# Nanobody mutations against OmpR

The target was the transcriptional regulatory protein OmpR from Planctomycetota.

Target sequence: MVASPSTTYRVLIADDDAGFRETLESILEPHFLTLSVPSAERALEIVEHEPIHLALFDMHMHLLTGLDALRIIQQVRTGLPCILITADLTERLAQEARAAQAYGVLRKPVSRRDLLSEVYTALRDRYHDPNIPCTVS

Starting nanobody, numbered sequentially along the chain: QVQLVQSGGGLVQAGGSLRLSCAASVRISSIDILGWYRQAPGKQRELVADILNDGRTGYADSGKGRFTISRDNAKNTVYLQMNRLKPEDTAVYYCHALIFRGGIISAWGQGTQVTVSS

Co-folded model of the target and the binder:
Amino acid sequence: MVASPSTTYRVLIADDDAGFRETLESILEPHFLTLSVPSAERALEIVEHEPIHLALFDMHMHLLTGLDALRIIQQVRTGLPCILITADLTERLAQEARAAQAYGVLRKPVSRRDLLSEVYTALRDRYHDPNIPCTVS
Amino acid sequence: QVQLVQSGGGLVQAGGSLRLSCAASVRISSIDILGWYRQAPGKQRELVADILNDGRTGYADSGKGRFTISRDNAKNTVYLQMNRLKPEDTAVYYCHALIFRGGIISAWGQGTQVTVSS
């Protein structure tokens, strides 16, 4: 049995692919309060107005990339854990994401186990909540 | 405080053109992202086009190839040129500004009705 966190964490999803966005929502909604938007620009507005604890950005969106959004977020909301999701993970992208202080990068297709593990680990590392599970089954 | 004042819009026949204008109360060179959104009745507000301060532009699929976003720093104005208008483009159009300086400042224009008759 997974222990419930003392806080209901709010996870933001930005991806212009509605099908993939729905897939991420279905994986995350049993565990978190999810907010999803089809663009980085909308995500940035959400970050300003909502208490977001973690953000997931698809790399390729219509104008701002996930990496662009990550760089902006770290300037205006330092310490918000951000995970980049991409179909084309390269060494260069991984280095750029690390330099931009991404918490992590996930390669598409994303398994339920890997997604939940990465999200829970990021939340545990950032917020130090002892009720956050260490393992996901 | 950023204020955005829109002009343009109105009724146009299908196949026609309109140019929407949005004037900012601050220098638009200091605005990081300027954009146009639209909201049709019963639908959520959706992005149409946006432009970064570095000149990069992005377009939603619904208007790609027909719509052009541009900025005129001297006139402190962002434009949306809409060509080959379709009845599906009927909506209230909103200008939007984002500034990333010590936080995220977001401002919206008042909205402009665009109606495309068949």
């Amino acid at each position: 049995m997974v222990a419930s966190p003392s806080t209901t964490y709010r996870v933001l999803i930005a991806d212009d692919d509605a099908g993939f966005r729905e897939t991420l929502e279905s994986i995350l909604e049993p565990h978190f309060l999810t907010l999803s938007v089809p663009s980085a620009e909308r995500a940035l507005e959400i970050v300003e107005h909502e208490p977001i604890h973690l953000a997931l950005f698809d790399m390729h969106m219509h104008l701002l990339t996930g990496l662009d959004a990550l760089r902006i977020i770290q300037q205006v909301r330092t310490g918000l854990p951000c995970i980049l999701i991409t179909a084309d993970l390269t060494e260069r992208l991984a280095q750029e994401a690390r330099a931009a202080q991404a918490y992590g990068v996930l390669r598409k297709p994303v398994s339920r186990r890997d997604l939940l593990s990465e999200v829970y680990t990021a939340l545990r590392d950032r917020y130090h909540d002892p009720n956050i599970p260490c393992t996901v089954s | 405080q950023v204020q955005l004042v829109q002009s343009g819009g109105g009724l146009v026949q299908a196949g026609g053109s309109l140019r929407l204008s949005c004037a900012a109360s601050v220098r638009i060179s200091s605005i990081d992202i300027l954009g146009w959104y639209r909201q049709a009745p019963g639908k959520q507000r959706e992005l149409v086009a946006d432009i970064l301060n570095d000149g990069r532009t992005g377009y939603a699929d619904s208007g790609k190839g027909r719509f052009t976003i541009s900025r005129d720093n001297a006139k402190n104005t962002v434009y949306l040129q809409m060509n080959r208008l379709k009845p599906e483009d009927t909506a209230v159009y909103y200008c939007h500004a984002l500034i990333f300086r010590g936080g995220i400042i977001s401002a919206w224009g008042q909205g402009t009705q665009v109606t495309v008759s068949s």

All structures and binding outcomes described here were computed, and none was measured.

## Round 1: Ser106Asn

The starting nanobody was the first template, the best design so far against which a variant was compared. Its CDR3 residue Ser106 packed against the target's Glu45 and hydrogen-bonded to it. Ser106Asn was predicted to impair binding and was dropped. No reliable pose emerged, but the larger amide may have fitted poorly where a short hydroxyl had served.

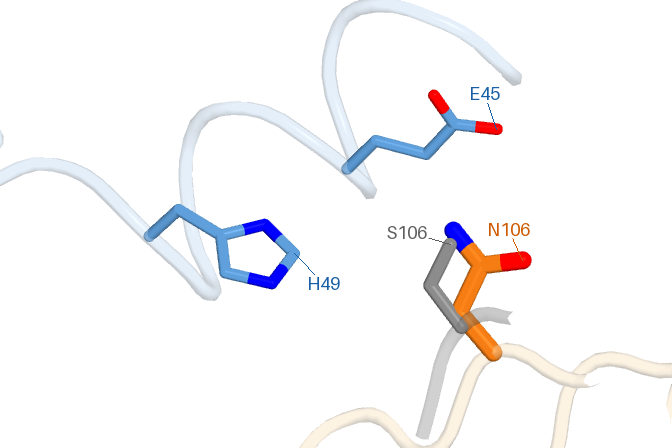
Ser106Asn near target Glu45 and His49, with the old side chain gray, the new one orange and target residues blue. Dashes in these pictures mark polar contacts in a single prediction; a bond that most other predictions lack is treated as absent in the text.

## Round 2: Gly58Asp

Gly58, in CDR2, only grazed the target's His62 and Leu63. With aspartate there, predicted affinity decreased, so the template was kept. The variant could not be placed with confidence. A carboxylate may have been unwelcome beside the target's leucine and the binder's already acidic Asp50.

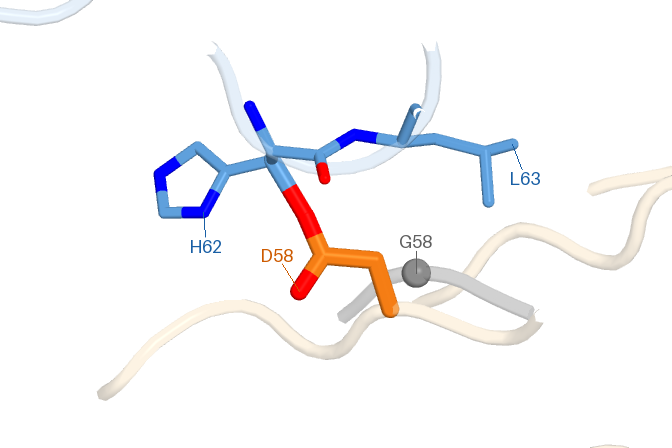
Gly58Asp beside target His62 and Leu63.

## Round 3: Asn53Asp + Gly103Arg

Asn53 in CDR2 had no consistent contact with the target, while Gly103 in CDR3 brushed its Glu48 and Val76. The double mutant ranked about level with the template and was not adopted. Asp53 still made no lasting contact, Arg103 formed a salt bridge with target Glu48, and binder Ile33 gained packing on target Leu63. An exposed salt bridge may barely repay the cost of displacing water, though opposing effects of the two mutations could not be excluded.

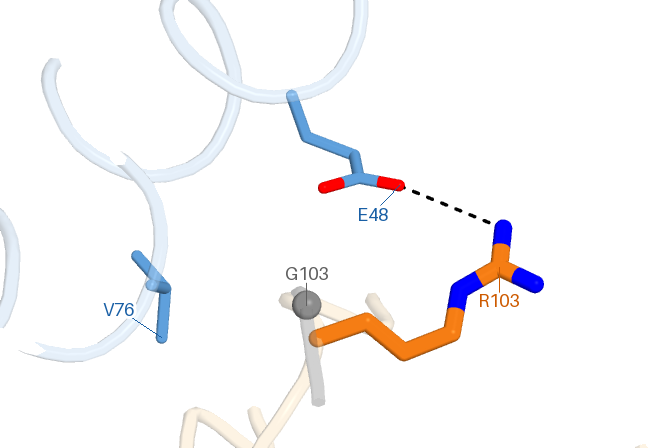
Gly103Arg with target Glu48 and Val76.

## Round 4: Arg56Leu

Arg56 in CDR2 formed a salt bridge with the target's Asp68. The leucine variant was a far poorer predicted binder and was discarded. Its pose was uncertain, but leucine cannot pair with a carboxylate, which suggested that this charge pair helped anchor CDR2.

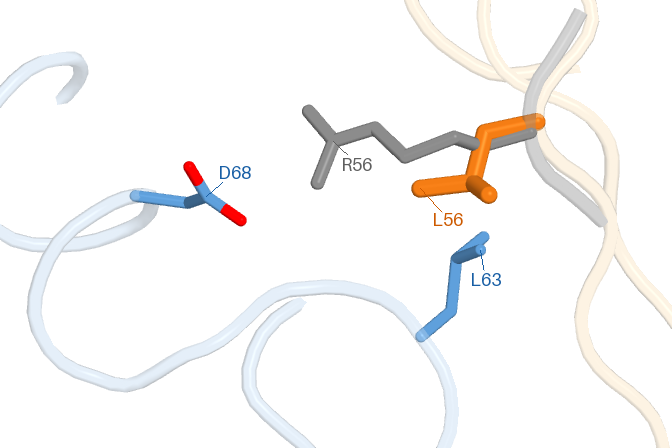
Arg56Leu superimposed on the template's pose, with target Leu63 and Asp68.

## Round 5: Leu98Asn

Leu98 in CDR3 made only glancing contact with the target's Glu41 and Glu45. Leu98Asn was predicted to bind much worse and was left behind. It gave no dependable pose, and such light contacts did not explain the loss. The leucine may have supported the shape of CDR3 in a way that polar asparagine could not.

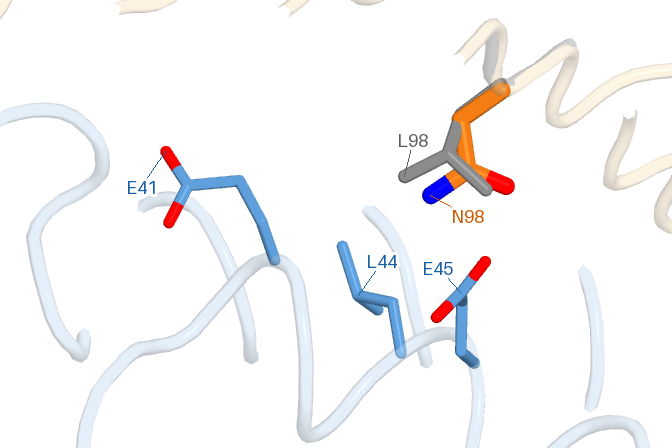
Leu98Asn overlaid on the template's pose, with target Glu41, Leu44 and Glu45.

## Round 6: Ile51Thr

Ile51 in CDR2 lay at the fringe of the target's Leu63. Threonine left predicted affinity essentially unchanged, and the template stayed. The contact remained marginal, so this side chain probably contributed little to the interface.

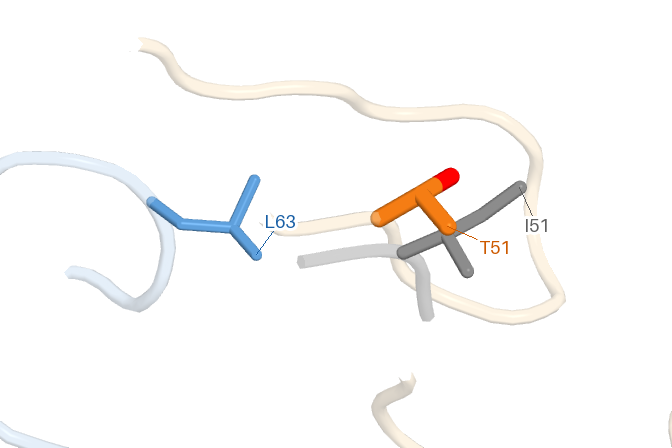
Ile51Thr near target Leu63.

## Round 7: Ile33Tyr + Gly58Phe

Ile33 in CDR1 packed against the target's Glu41 and Leu64, and Gly58 in CDR2 skimmed its His62 and Leu63. Together the mutations were predicted to improve binding greatly, and the variant became the template.

Tyr33 rested on target Glu41 and Leu63, and Phe58 on target His62. Binder Arg56 gained a hydrogen bond to the backbone of target Leu63, and binder Phe100 reached target Leu64. The rings plausibly filled space around the target's His62–Leu64 loop, although this round could not divide the credit between them.

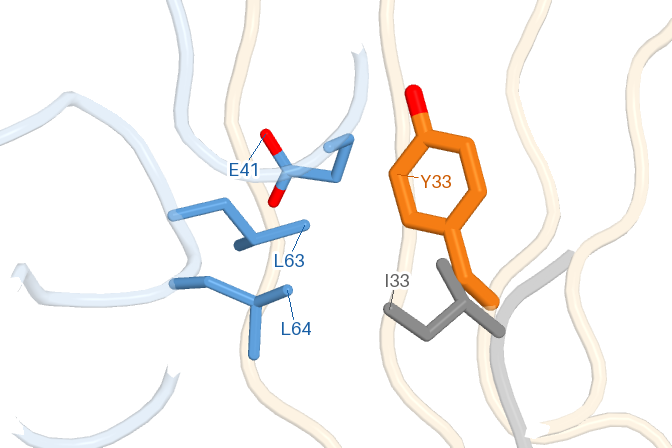
Ile33Tyr with target Glu41, Leu63 and Leu64.

## Round 8: Gly103Ser

In the new template, CDR3's Gly103 made faint contact with the target's Val76. Gly103Ser ranked about the same and was not retained. Serine brushed target Glu48 and Val76, and its hydroxyl apparently found no useful partner.

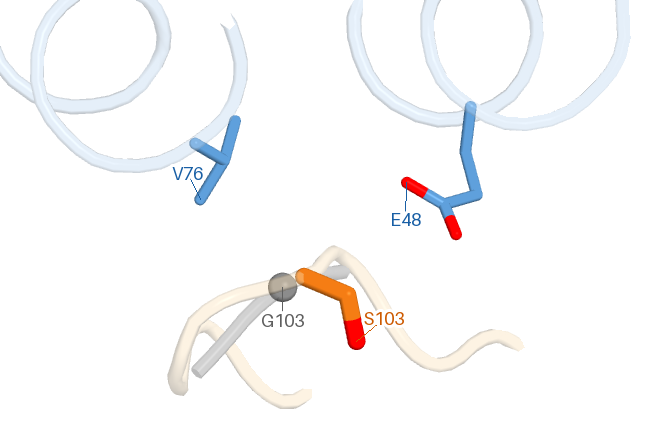
Gly103Ser next to target Glu48 and Val76.

## Round 9: Leu52Gly

Leu52 in CDR2 sat against the target's Leu63 and Leu64. Predicted affinity decreased sharply with glycine, and the mutation was rejected. No convincing pose was found. Removing the side chain likely left a gap against the two leucines and may also have loosened CDR2.

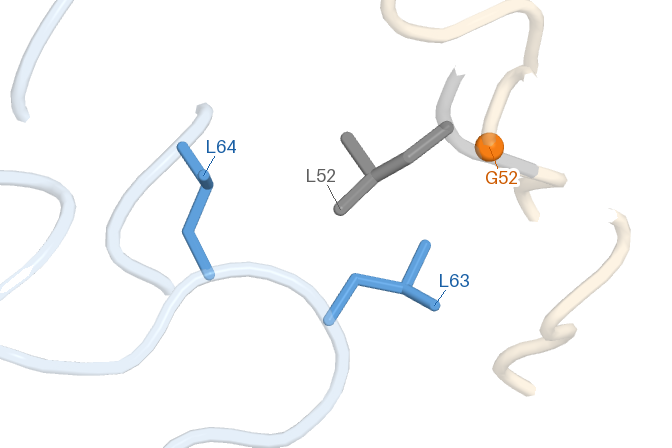
Leu52Gly with target Leu63 and Leu64.

## Round 10: Phe58Leu

Phe58 in CDR2 packed against the target's His62. Phe58Leu ranked far lower, so phenylalanine stayed. Leucine still contacted target His62 and also reached Leu63, so the loss was not simply one of contact. A flat aromatic face probably suited the histidine ring better than a branched aliphatic group, consistent with the poor showing of aspartate earlier.

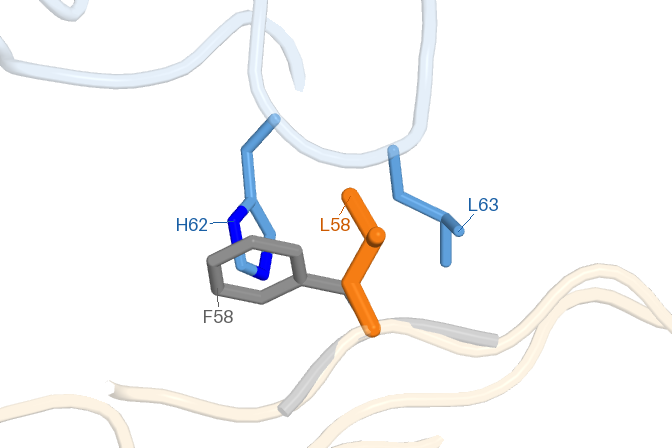
Phe58Leu against target His62 and Leu63.

## Round 11: Gly103Ala

Gly103 in CDR3 still lay just within reach of the target's Val76. The alanine variant was a better predicted binder and took over as the template.

Ala103 itself touched that valine only lightly. Nearby, binder Ile104 gained packing on target Val47, while binder Ser106 gained a backbone hydrogen bond to target Glu48 and lost its packing on Glu45. A methyl group may have settled the loop in a favorable shape. Serine and arginine also restrict the backbone yet had brought no gain, so being small and nonpolar may have mattered too.

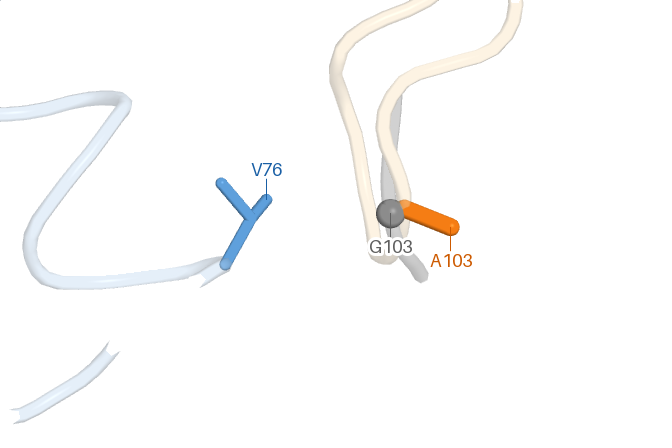
Gly103Ala beside target Val76.

## Round 12: Tyr33Leu

Tyr33 in CDR1 lay against the target's Glu41 and Leu63. Tyr33Leu was predicted to impair binding severely and was set aside.

Leu33 packed only on target Glu41. The binder also lost Leu47's packing and Asp50's hydrogen bond to target His62, along with Arg56's salt bridge to target Asp68. New contacts from binder His96 and Ser106 to target Glu45 did not compensate. The tyrosine ring seemed to keep this side of the binder seated against the target loop.

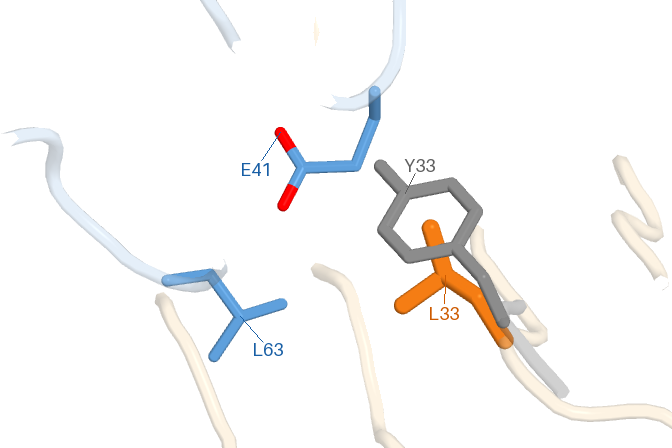
Tyr33Leu with target Glu41 and Leu63.

## Round 13: Tyr33Glu + Phe100Tyr

Tyr33 contacted the target's Glu41 and Leu63, and CDR3's Phe100 nestled against its Leu44, Leu64 and Ile72. The pair was predicted to bind far worse, and neither mutation was kept. The pose was unreliable. Glu33 would have put like charge beside target Glu41, and Tyr100 a hydroxyl in a hydrophobic patch, so either or both could have been responsible.

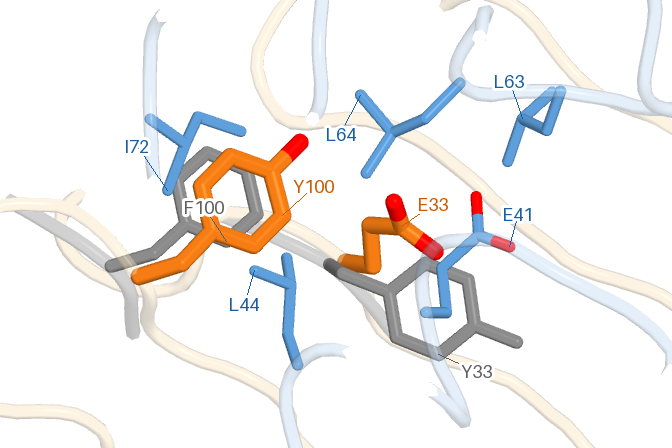
Tyr33Glu + Phe100Tyr laid onto the template's pose, with target Glu41, Leu44, Leu63, Leu64 and Ile72.

## Round 14: Ile104Leu

Ile104 in CDR3 packed against the target's Leu44, Val47, Glu48 and Val76. With leucine, predicted affinity increased, and the mutation was carried into the template.

Leu104 kept the same partners. Elsewhere, binder Leu98 gained packing on target Leu44, binder Ser106 on target Glu45, and framework Trp108 on target Arg42. Moving the branch point one carbon outward may have let CDR3 lie more snugly along the helix.

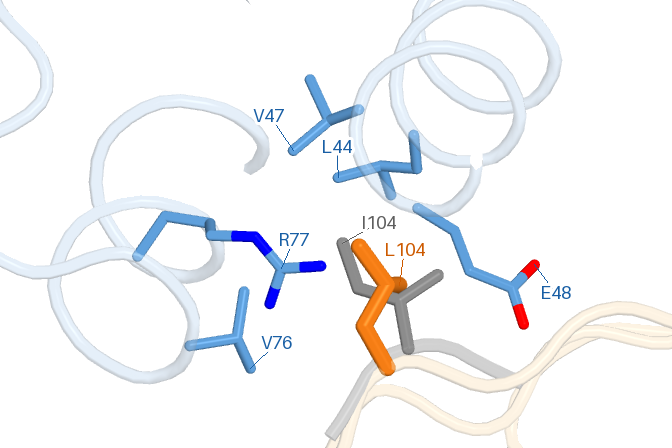
Ile104Leu among target Leu44, Val47, Glu48, Val76 and Arg77.

## Round 15: Leu104Met

Leu104 occupied the site formed by the target's Leu44, Val47, Glu48 and Val76. Methionine made a much poorer predicted binder, so leucine remained.

Met104 held on to target Leu44 and Glu48 but lost the valines. Binder Asp50, Leu98 and Ser106 lost packing on target His62, Leu44 and Glu45, respectively, although Ser106 gained a hydrogen bond to Glu45. A flexible, unbranched chain probably filled the site less well than either leucine or isoleucine.

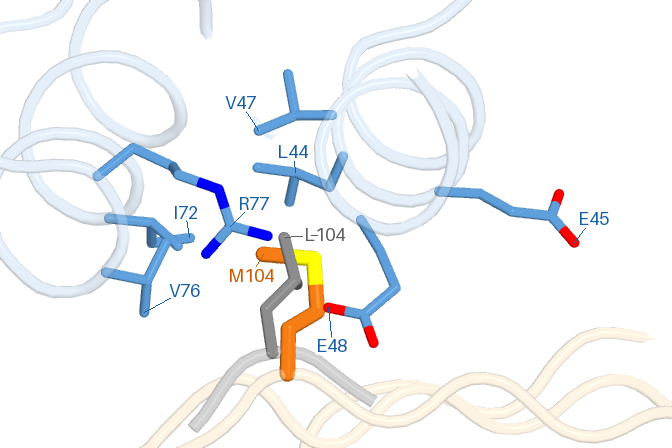
Leu104Met with target Leu44, Glu45, Val47, Glu48, Ile72, Val76 and Arg77.

## Round 16: Ile51Phe

CDR2's Ile51 remained in slight contact with the target's Leu63. Ile51Phe made no appreciable difference to predicted binding and was not taken forward. The ring also merely grazed that leucine. Binder His96 gained packing on target Glu45, and binder Ser106 lost a hydrogen bond to target Glu48. As with threonine, the position appeared too peripheral to matter much.

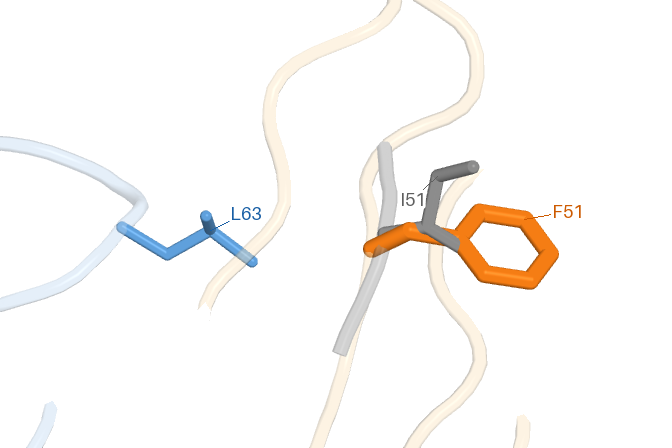
Ile51Phe near target Leu63.

## Round 17: Phe100Val + Ser106Pro

In CDR3, Phe100 packed against the target's Leu44, Leu64 and Ile72, while Ser106 packed on its Glu45 and hydrogen-bonded to its Glu48 through both backbone and side chain. The double mutant ranked far lower and was dropped. No trustworthy pose was obtained. Valine would have covered less of the hydrophobic patch, and proline lacks both a hydroxyl and a backbone NH, but their effects could not be separated.

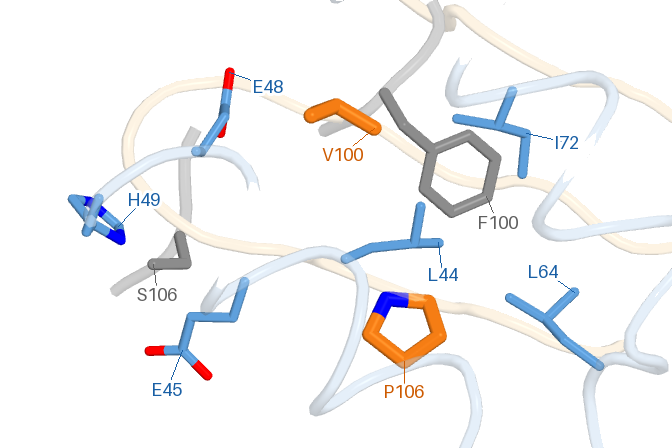
Phe100Val + Ser106Pro with target Leu44, Glu45, Glu48, His49, Leu64 and Ile72.

## Final design

The best design was the template from round 14, carrying Ile33Tyr + Gly58Phe + Gly103Ala + Ile104Leu. It was predicted to bind far better than the starting nanobody, and its interface was modelled with confidence.

Final sequence: QVQLVQSGGGLVQAGGSLRLSCAASVRISSIDYLGWYRQAPGKQRELVADILNDGRTFYADSGKGRFTISRDNAKNTVYLQMNRLKPEDTAVYYCHALIFRGALISAWGQGTQVTVSS

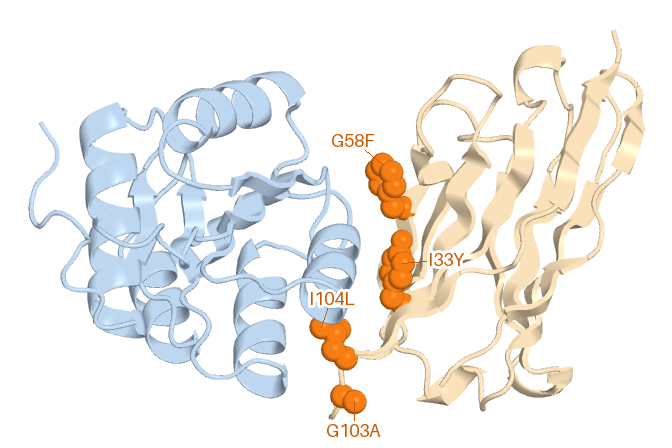
The final complex, with the target pale blue, the binder pale orange and side chains that differ from the start as orange spheres.

## What the predictions favored for this target

Around the target's His62–Leu64 loop, the predictions favored aromatic rings at binder positions 33 and 58, and leucine could replace neither. They also favored a hydrophobic Leu52 against the target's leucines and a positively charged Arg56 opposite target Asp68.

Along the target's helices, they favored branched, nonpolar side chains in CDR3: leucine at 104, ahead of isoleucine and methionine, and leucine over asparagine at 98. Alanine was the preferred residue at 103. Phe100 covered the patch of target Leu44, Leu64 and Ile72, though it was never mutated alone. Small, polar Ser106 bonded to target Glu48, while framework Tyr37, Leu47 and Trp108 met target Arg42, His62 and Glu45.

The predictions argued against losing hydrophobic bulk at 52, removing the charge at 56, placing an acid at 58 or swapping the serine at 106 for asparagine. Position 51 tolerated change without benefit, and the variant with an added salt bridge from 103 offered no predicted gain. Overall, side-chain shape appeared to matter more than extra charge.